# Refining a minibinder against a nucleoside triphosphate pyrophosphatase

The target is nucleoside triphosphate pyrophosphatase from Synechococcus sp.

Target sequence: MLPPIVLASQSPARRQLLKAAGIPFRVQPSYFDESQIKSSDPVELVQKLASAKAEVVAAQQREPVLVVGADSVLYLDGEILGKPPNALEAERRLRQMRGEVGELYTGHALIDTKQNRRLTHYAVTRVFFAKPSDEEIRAYVATGEPLNCAGCFAIDGRGSLFVERIEGCPGNVIGLSLPLLRRMMQELGYSLTDAWS

Starting binder: GGGEITDEEYEELRRNFIIFMKREYKRYGLSPEEAEELMRALDDPEALREFFRRHPLAAYGFKDHLLSYGFDLEDYYRYLER

A model of the two together, with the target as the first chain:
């Protein structure tokens, strides 16, 4: 039987992905200080951050659970872009992204406290950005939506206006690749579809 | 809406928002003093509504926080006004 799932993330988008897929879970934010982990390699960065967040939450559990940690960055022009520090920087980043192709990296950590096992993986999705005007960018930032998004956009929200197409998993862009999570669960000996019963 | 907030859920989401806002208030265009005002307003629905009229980015930030627990702002006001 599948242990209870704990999502170590405050992301509403990650929560909605699991909810839409019919996977029961609860949220427990890690509050991990992400400035403790630095890397110029987007793969290393997101995997270490996803793992660190999952570890903090797993250590707080008293019952057997599966803890899911995740972290996302946009990689564009050799630069790793997380969440913007403020609205002005969000606007600058959206101008930088205009008409470009970025790579959305999401690290995935899965800690099974029943088996005392842990897995870390990542997925990459290419994102082909539209060319919004400066006025459209200002309007988008004024909504608040980009401020809590790696890469300053939400493909599943108002930011959908500014993504022309993707190559890869759409959930990975949103913040969690459910097909990757399925494979990670399988590696631990679970079928994620058992959550549907 | 997401449903009814229990007392335990309220205390958890409020505590966690305070931690978040102490770290991230600048992201939403708030001064330290405005962040303190928001944190003091969390149990006062009229003060909170008035604060969010003046600070729409902070309103979005709080809505985003509530959504991570499966609730919306209407659920939160309903809890406070019970």
């Amino acid at each position: 039987m599948l242990p209870p799932i704990v999502l170590a993330s405050q992301s509403p988008a990650r929560r909605q992905l699991l909810k839409a897929a019919g996977i029961p879970f609860r949220v427990q934010p890690s509050y991990f200080d992400e400035s403790q982990i630095k890397s110029s390699d987007p793969v290393e960065l997101v995997q270490k951050l996803a793992s660190a967040k999952a570890e903090v939450v797993a250590a707080q559990q008293r019952e057997p659970v599966l803890v899911v940690g995740a972290d996302s960055v946009l990689y564009l022009d050799g630069e790793i872009l997380g969440k913007p520090p403020n609205a002005l920087e969000a606007e600058r980043r959206l101008r930088q992204m205009r008409g470009e192709v970025g790579e959305l990296y999401t690290g995935h950590a899965l800690i099974d406290t029943k088996q005392n096992r842990r897995l870390t993986h990542y997925a990459v999705t290419r994102v082909f950005f539209a060319k919004p005007s400066d006025e459209e960018i200002r309007a988008y930032v004024a909504t608040g939506e980009p401020l809590n998004c790696a890469g300053c956009f939400a493909i599943d929200g108002r930011g959908s206006l500014f993504v022309e197409r993707i190559e890869g998993c759409p959930g990975n862009v949103i913040g969690l690749s459910l097909p990757l999570l399925r494979r990670m669960m399988q590696e631990l000996g679970y079928s994620l579809t058992d959550a549907w019963s | 809406g997401g449903g009814e907030i229990t007392d335990e859920e309220y205390e958890e989401l409020r505590r966690n928002f305070i931690i978040f806002m102490k770290r991230e208030y600048k992201r939403y265009g708030l001064s330290p003093e405005e962040a303190e005002e928001l944190m003091r307003a969390l149990d006062d629905p009229e003060a909170l509504r008035e604060f969010f009229r003046r600070h729409p980015l902070a309103a979005y930030g709080f809505k985003d926080h509530l959504l991570s627990y499966g609730f919306d702002l209407e659920d939160y006001y309903r809890y406070l006004e019970r």

None of these binders has been made or assayed, so every structure and binding effect is a prediction.

## 1. p.Ile19Val/p.Asp64Glu

What do the conservative mutations p.Ile19Val/p.Asp64Glu do? Predicted affinity holds steady, and the starting design remains the incumbent, the best so far. In binder helix 1, Val19 gives up isoleucine's glancing contact with target Tyr31. In helix 4, Glu64 keeps aspartate's hydrogen bond to target Asn148, though both it and binder Ser68 lose their packing against target Pro12.

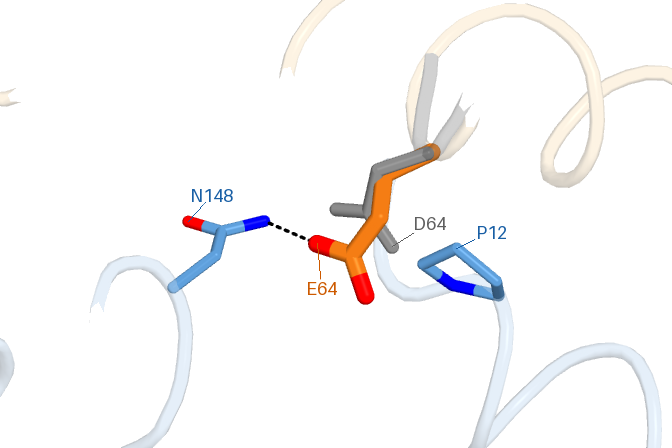
The p.Asp64Glu site, with the old side chain gray, the new one orange, and target Pro12 and Asn148 blue. Throughout, dashed lines are the polar contacts of just the one model drawn; the text counts only contacts that most of the models share.

## 2. p.Arg27Thr/p.Leu67Glu

How does p.Arg27Thr/p.Leu67Glu fare? Predicted affinity falls sharply. Binder Arg27, in helix 1, lies against target Lys83, Pro85 and Leu147 and hydrogen-bonds to Asn148, while binder Leu67, in helix 4, covers target Pro12. The mutant cannot be placed reliably on the target. Threonine's short reach or glutamate's charge could be responsible.

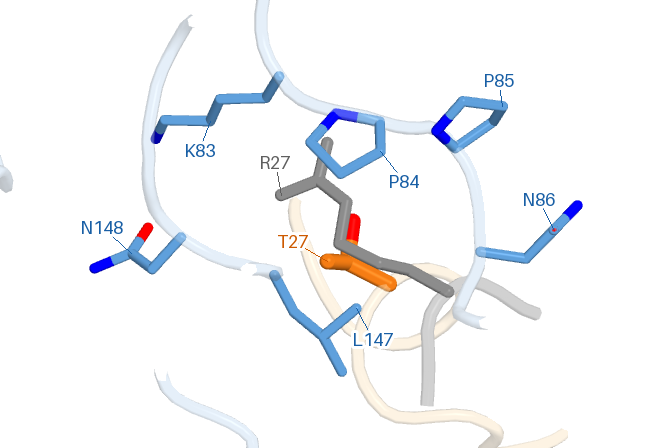
The p.Arg27Thr site with target Lys83, Pro85, Leu147 and Asn148.

## 3. p.Gly1Asn

What about p.Gly1Asn, at the binder's amino terminus? Predicted binding is essentially unchanged, and the incumbent stays. Neither residue makes lasting contact with the target from this loop.

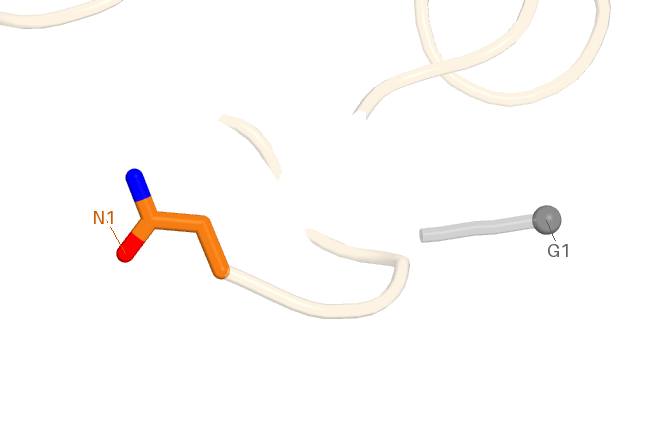
The p.Gly1Asn site, old binder overlaid on the new pose, with no target residue near enough to draw.

## 4. p.Leu57Ala

What happens when p.Leu57Ala shortens a side chain in helix 4? It is predicted to impair binding severely. Binder Leu57 rests on target Ala142 and Leu147, and with alanine no dependable complex emerges. A methyl group probably cannot fill this hydrophobic contact.

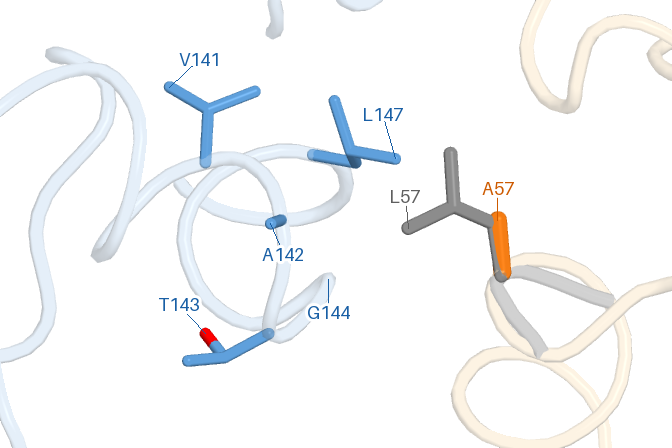
The p.Leu57Ala mutant overlaid on the earlier pose, with target Ala142 and Leu147.

## 5. p.Tyr60Gln

Does trading a ring for an amide in p.Tyr60Gln matter? Predicted affinity hardly moves, so tyrosine stays. Binder Tyr60, in helix 4, lies along target Gly144 and Glu145; glutamine keeps only Gly144. Binder Arg27 and Asp64 lose their hydrogen bonds to target Asn148, while binder Tyr69 gains one to target Tyr31, perhaps compensating.

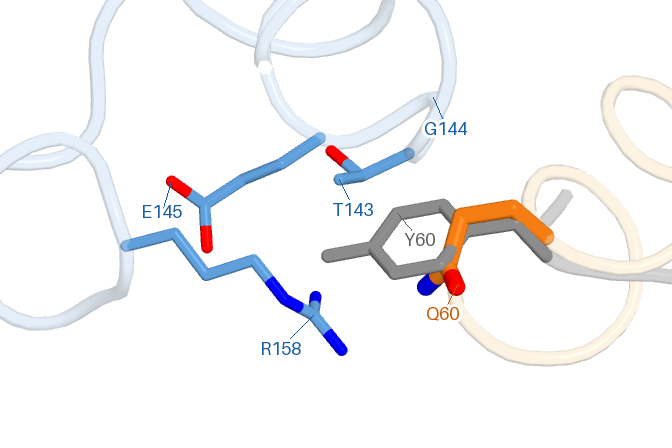
The p.Tyr60Gln site with target Thr143, Gly144 and Glu145.

## 6. p.Leu57Val/p.Tyr60Asn

And if both positions change, as in p.Leu57Val/p.Tyr60Asn? Predicted affinity falls steeply. The binder residues meeting target Ala142, Gly144, Glu145 and Leu147 both shrink, and the binding mode becomes uncertain. The alanine result makes the loss of Leu57 a suspect, though Asn60 may contribute.

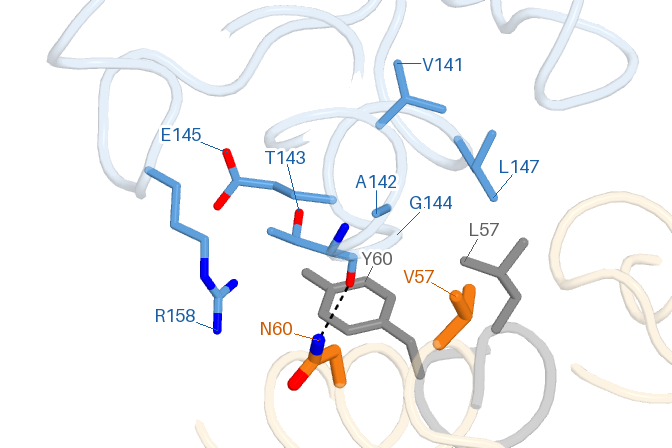
The p.Leu57Val/p.Tyr60Asn sites with target Ala142, Gly144, Glu145 and Leu147.

## 7. p.Ser68Ala/p.Tyr69Phe

What follows when p.Ser68Ala/p.Tyr69Phe removes two hydroxyls from helix 4? Predicted affinity rises greatly, and this mutant becomes the incumbent. Binder Ala68 sits against target Gln10 and Pro12, as serine does. Whereas binder Tyr69 only grazes target Arg15, Pro29 and Tyr31, Phe69 settles onto Val27 and Pro29. Binder Tyr60 also gains contact with target Thr143. Less polar side chains plausibly suit the valine and prolines, but neither mutation can be credited alone.

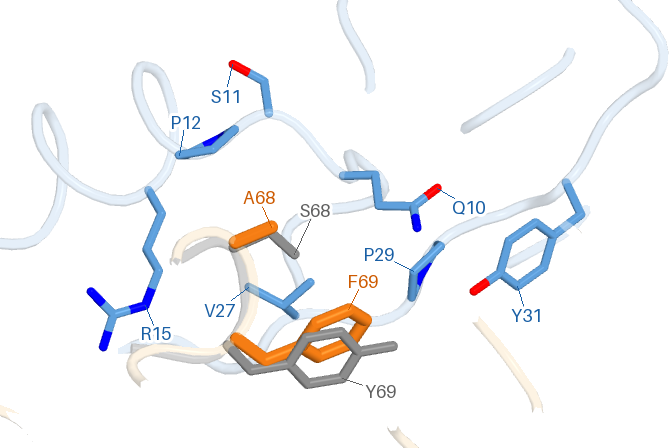
The p.Ser68Ala/p.Tyr69Phe sites with target Gln10, Pro12, Val27 and Pro29.

## 8. p.Arg27Leu

What does removing a positive charge with p.Arg27Leu do? It is predicted to impair binding greatly. Leucine would relieve any repulsion between binder Arg27 and nearby target Lys83, but its side chain cannot hydrogen-bond to target Asn148 or the Pro84 backbone, both partners of Arg27. No convincing pose results, suggesting that arginine's reach and polarity outweigh the like charge.

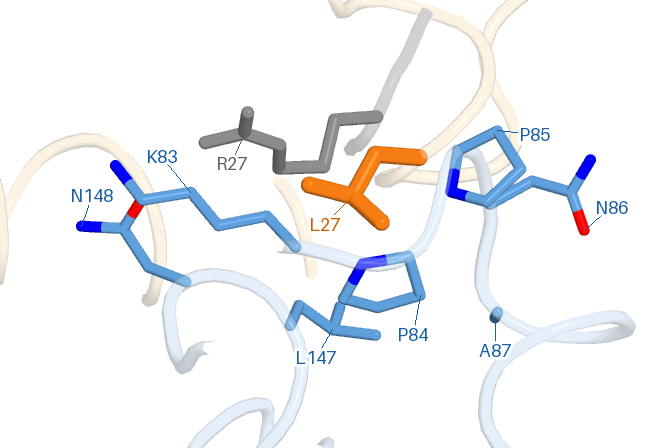
The p.Arg27Leu site with target Lys83, Pro84, Pro85 and Asn148.

## 9. p.Asp64Val

How about removing a negative charge with p.Asp64Val? A large fall in predicted affinity follows. Binder Val64 touches target Pro12 and Asn148 but lacks aspartate's hydrogen bond to the latter. Binder Arg27 also loses its bond to Asn148, and binder Leu57 leaves target Ala142. The carboxylate may help seat the wider interface.

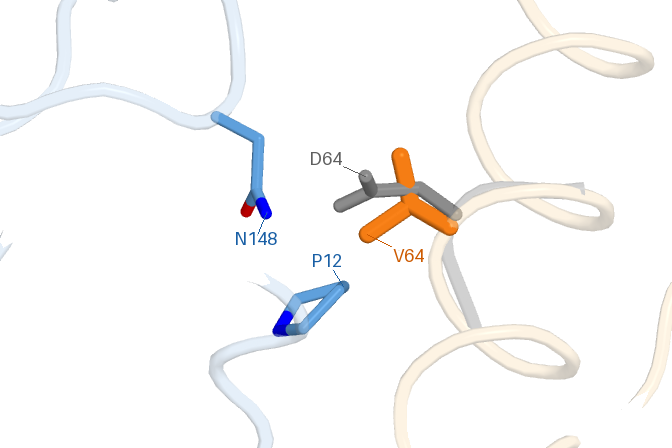
The p.Asp64Val site with target Pro12 and Asn148.

## 10. p.Phe69Ser

Where does the small, polar side chain of p.Phe69Ser lead? Predicted affinity falls far below the incumbent's. Binder Phe69 covers target Val27 and Pro29, whereas serine merely brushes Arg15. The ring's nonpolar packing therefore appears important.

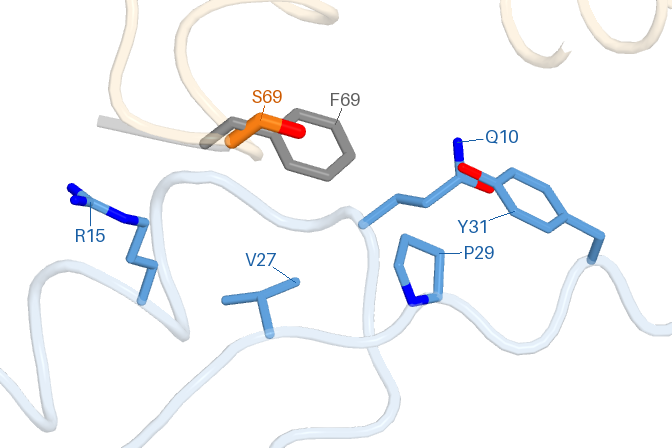
The p.Phe69Ser site with target Arg15, Val27 and Pro29.

## 11. p.Arg23Asp/p.Phe69Trp

What of a reversed charge and a larger ring, p.Arg23Asp/p.Phe69Trp? The pair is predicted to impair binding heavily. Binder Arg23, in helix 1, leans on target Tyr31 and hydrogen-bonds to its backbone. Aspartate may fail to replace it, or tryptophan may crowd target Val27 and Pro29. With no trustworthy pose, the cause stays open.

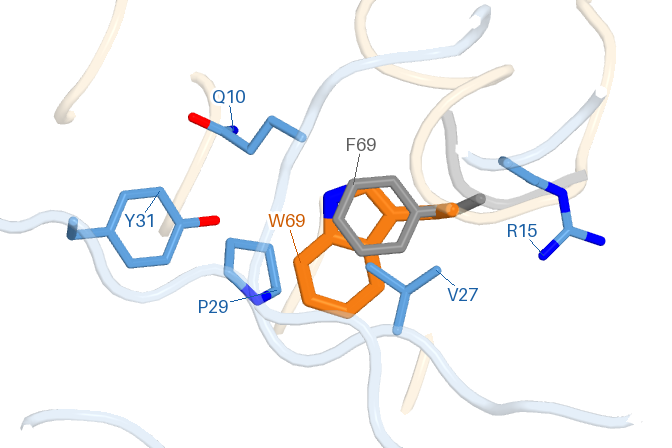
The p.Phe69Trp site with target Val27, Pro29 and Tyr31.

## 12. p.Asp64Phe

How does the aromatic replacement p.Asp64Phe perform? Predicted affinity falls substantially. Binder Phe64 presses against target Pro12 and Asn148, but the hydrogen bonds from binder positions 64 and 27 to Asn148 disappear, as does binder Leu57's contact with target Ala142. A new bond from binder Tyr28 to Asn148 apparently cannot compensate.

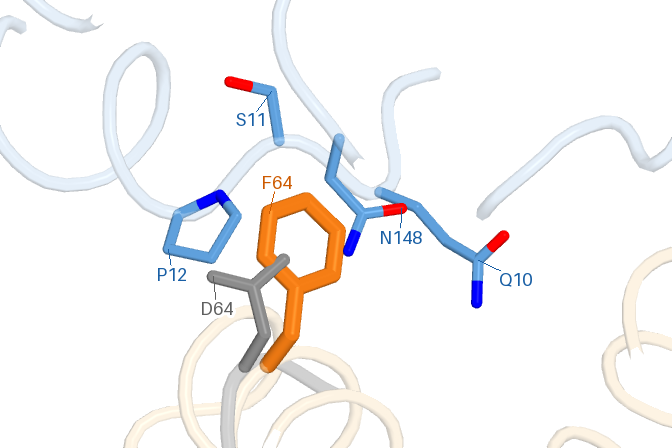
The p.Asp64Phe site with target Gln10, Ser11, Pro12 and Asn148.

## 13. p.Asn16Gly

What if p.Asn16Gly removes a side chain from helix 1? It is predicted to improve binding, and the mutant becomes the incumbent. Binder Asn16 touches and hydrogen-bonds to target Tyr31, while glycine only skims Gln10 and Tyr31. Binder Arg23 gains packing against target Asp33. The helix may settle more comfortably, but the contacts do not clearly explain the gain.

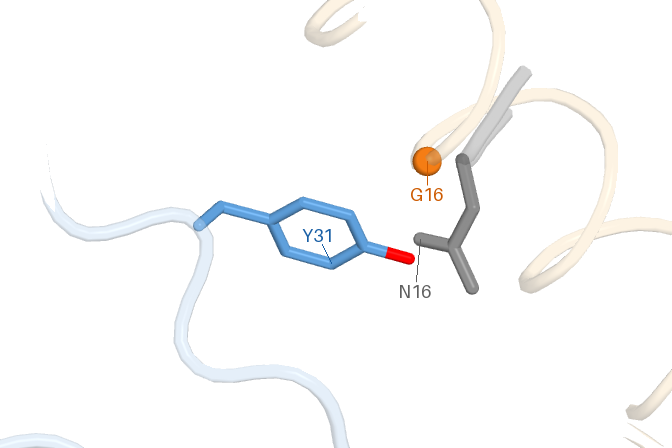
The p.Asn16Gly site with target Tyr31.

## 14. p.Arg27Ser/p.Leu67Gly

What does trimming elsewhere, with p.Arg27Ser/p.Leu67Gly, bring? Predicted affinity falls drastically, and the binder finds no well-defined position. Serine probably cannot span arginine's contacts from target Pro84 and Pro85 to Asn148, and glycine lacks leucine's bulk against target Pro12. Their separate costs are unknown.

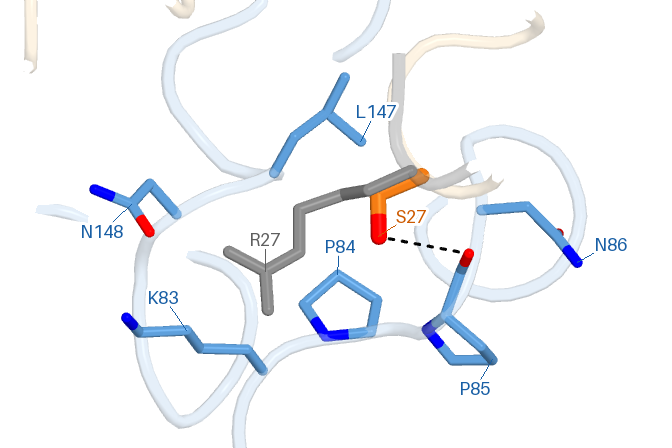
The p.Arg27Ser site with target Pro84, Pro85, Leu147 and Asn148.

## 15. p.Glu12Lys/p.Asp64Ala

What comes of replacing two acids through p.Glu12Lys/p.Asp64Ala? This is predicted to impair binding strongly. Binder Glu12, in helix 1, has faint contact with target Pro29 and Tyr31; lysine makes none that persists. Binder Ala64 scarcely reaches target Pro12 and Asn148, binder Arg27 loses its bond to Asn148, and binder Phe69 slips off target Val27. Earlier mutants point to the loss of Asp64, though Lys12 may contribute.

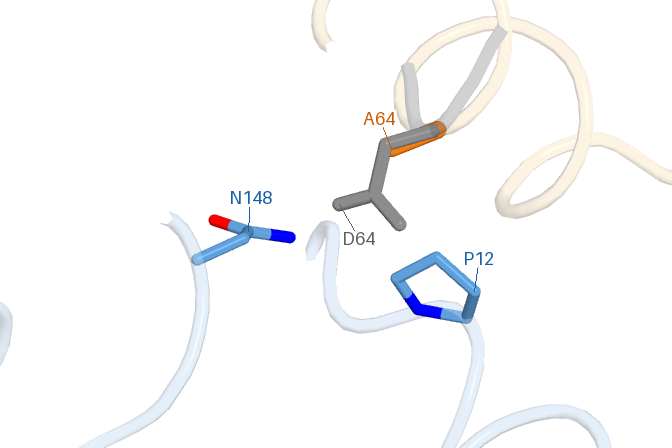
The p.Asp64Ala site with target Pro12 and Asn148.

## What the predictions favor

The best design carries p.Asn16Gly/p.Ser68Ala/p.Tyr69Phe, with a confidently modelled interface and predicted affinity far above that of the start.

Final binder: GGGEITDEEYEELRRGFIIFMKREYKRYGLSPEEAEELMRALDDPEALREFFRRHPLAAYGFKDHLLAFGFDLEDYYRYLER

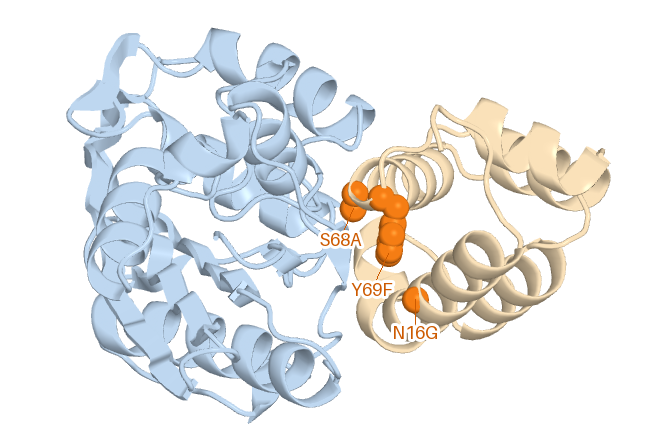
The final complex, target pale blue and binder pale orange, with side chains that differ from the start as orange spheres.

The predictions favor nonpolar packing from binder helix 4: Leu57 on target Leu147, Leu67 and Ala68 on target Pro12, and Phe69 on target Val27 and Pro29. The evidence is firmest for Leu57 and Phe69, since positions 67 and 68 never change alone.

Around target Asn148, they favor a long hydrogen-bond donor, binder Arg27, and an acid at binder position 64, where glutamate also appears tolerated. Those hydrogen bonds cannot be the whole explanation, because p.Tyr60Gln loses them at little predicted cost. Near target Tyr31, binder position 16 does better with glycine than with asparagine, while positions 1, 19 and 60 accept the replacements tried.

The changes to avoid, by these predictions, are shortening binder Arg27 or Leu57, making position 64 nonpolar, and exchanging Phe69 for a small polar residue.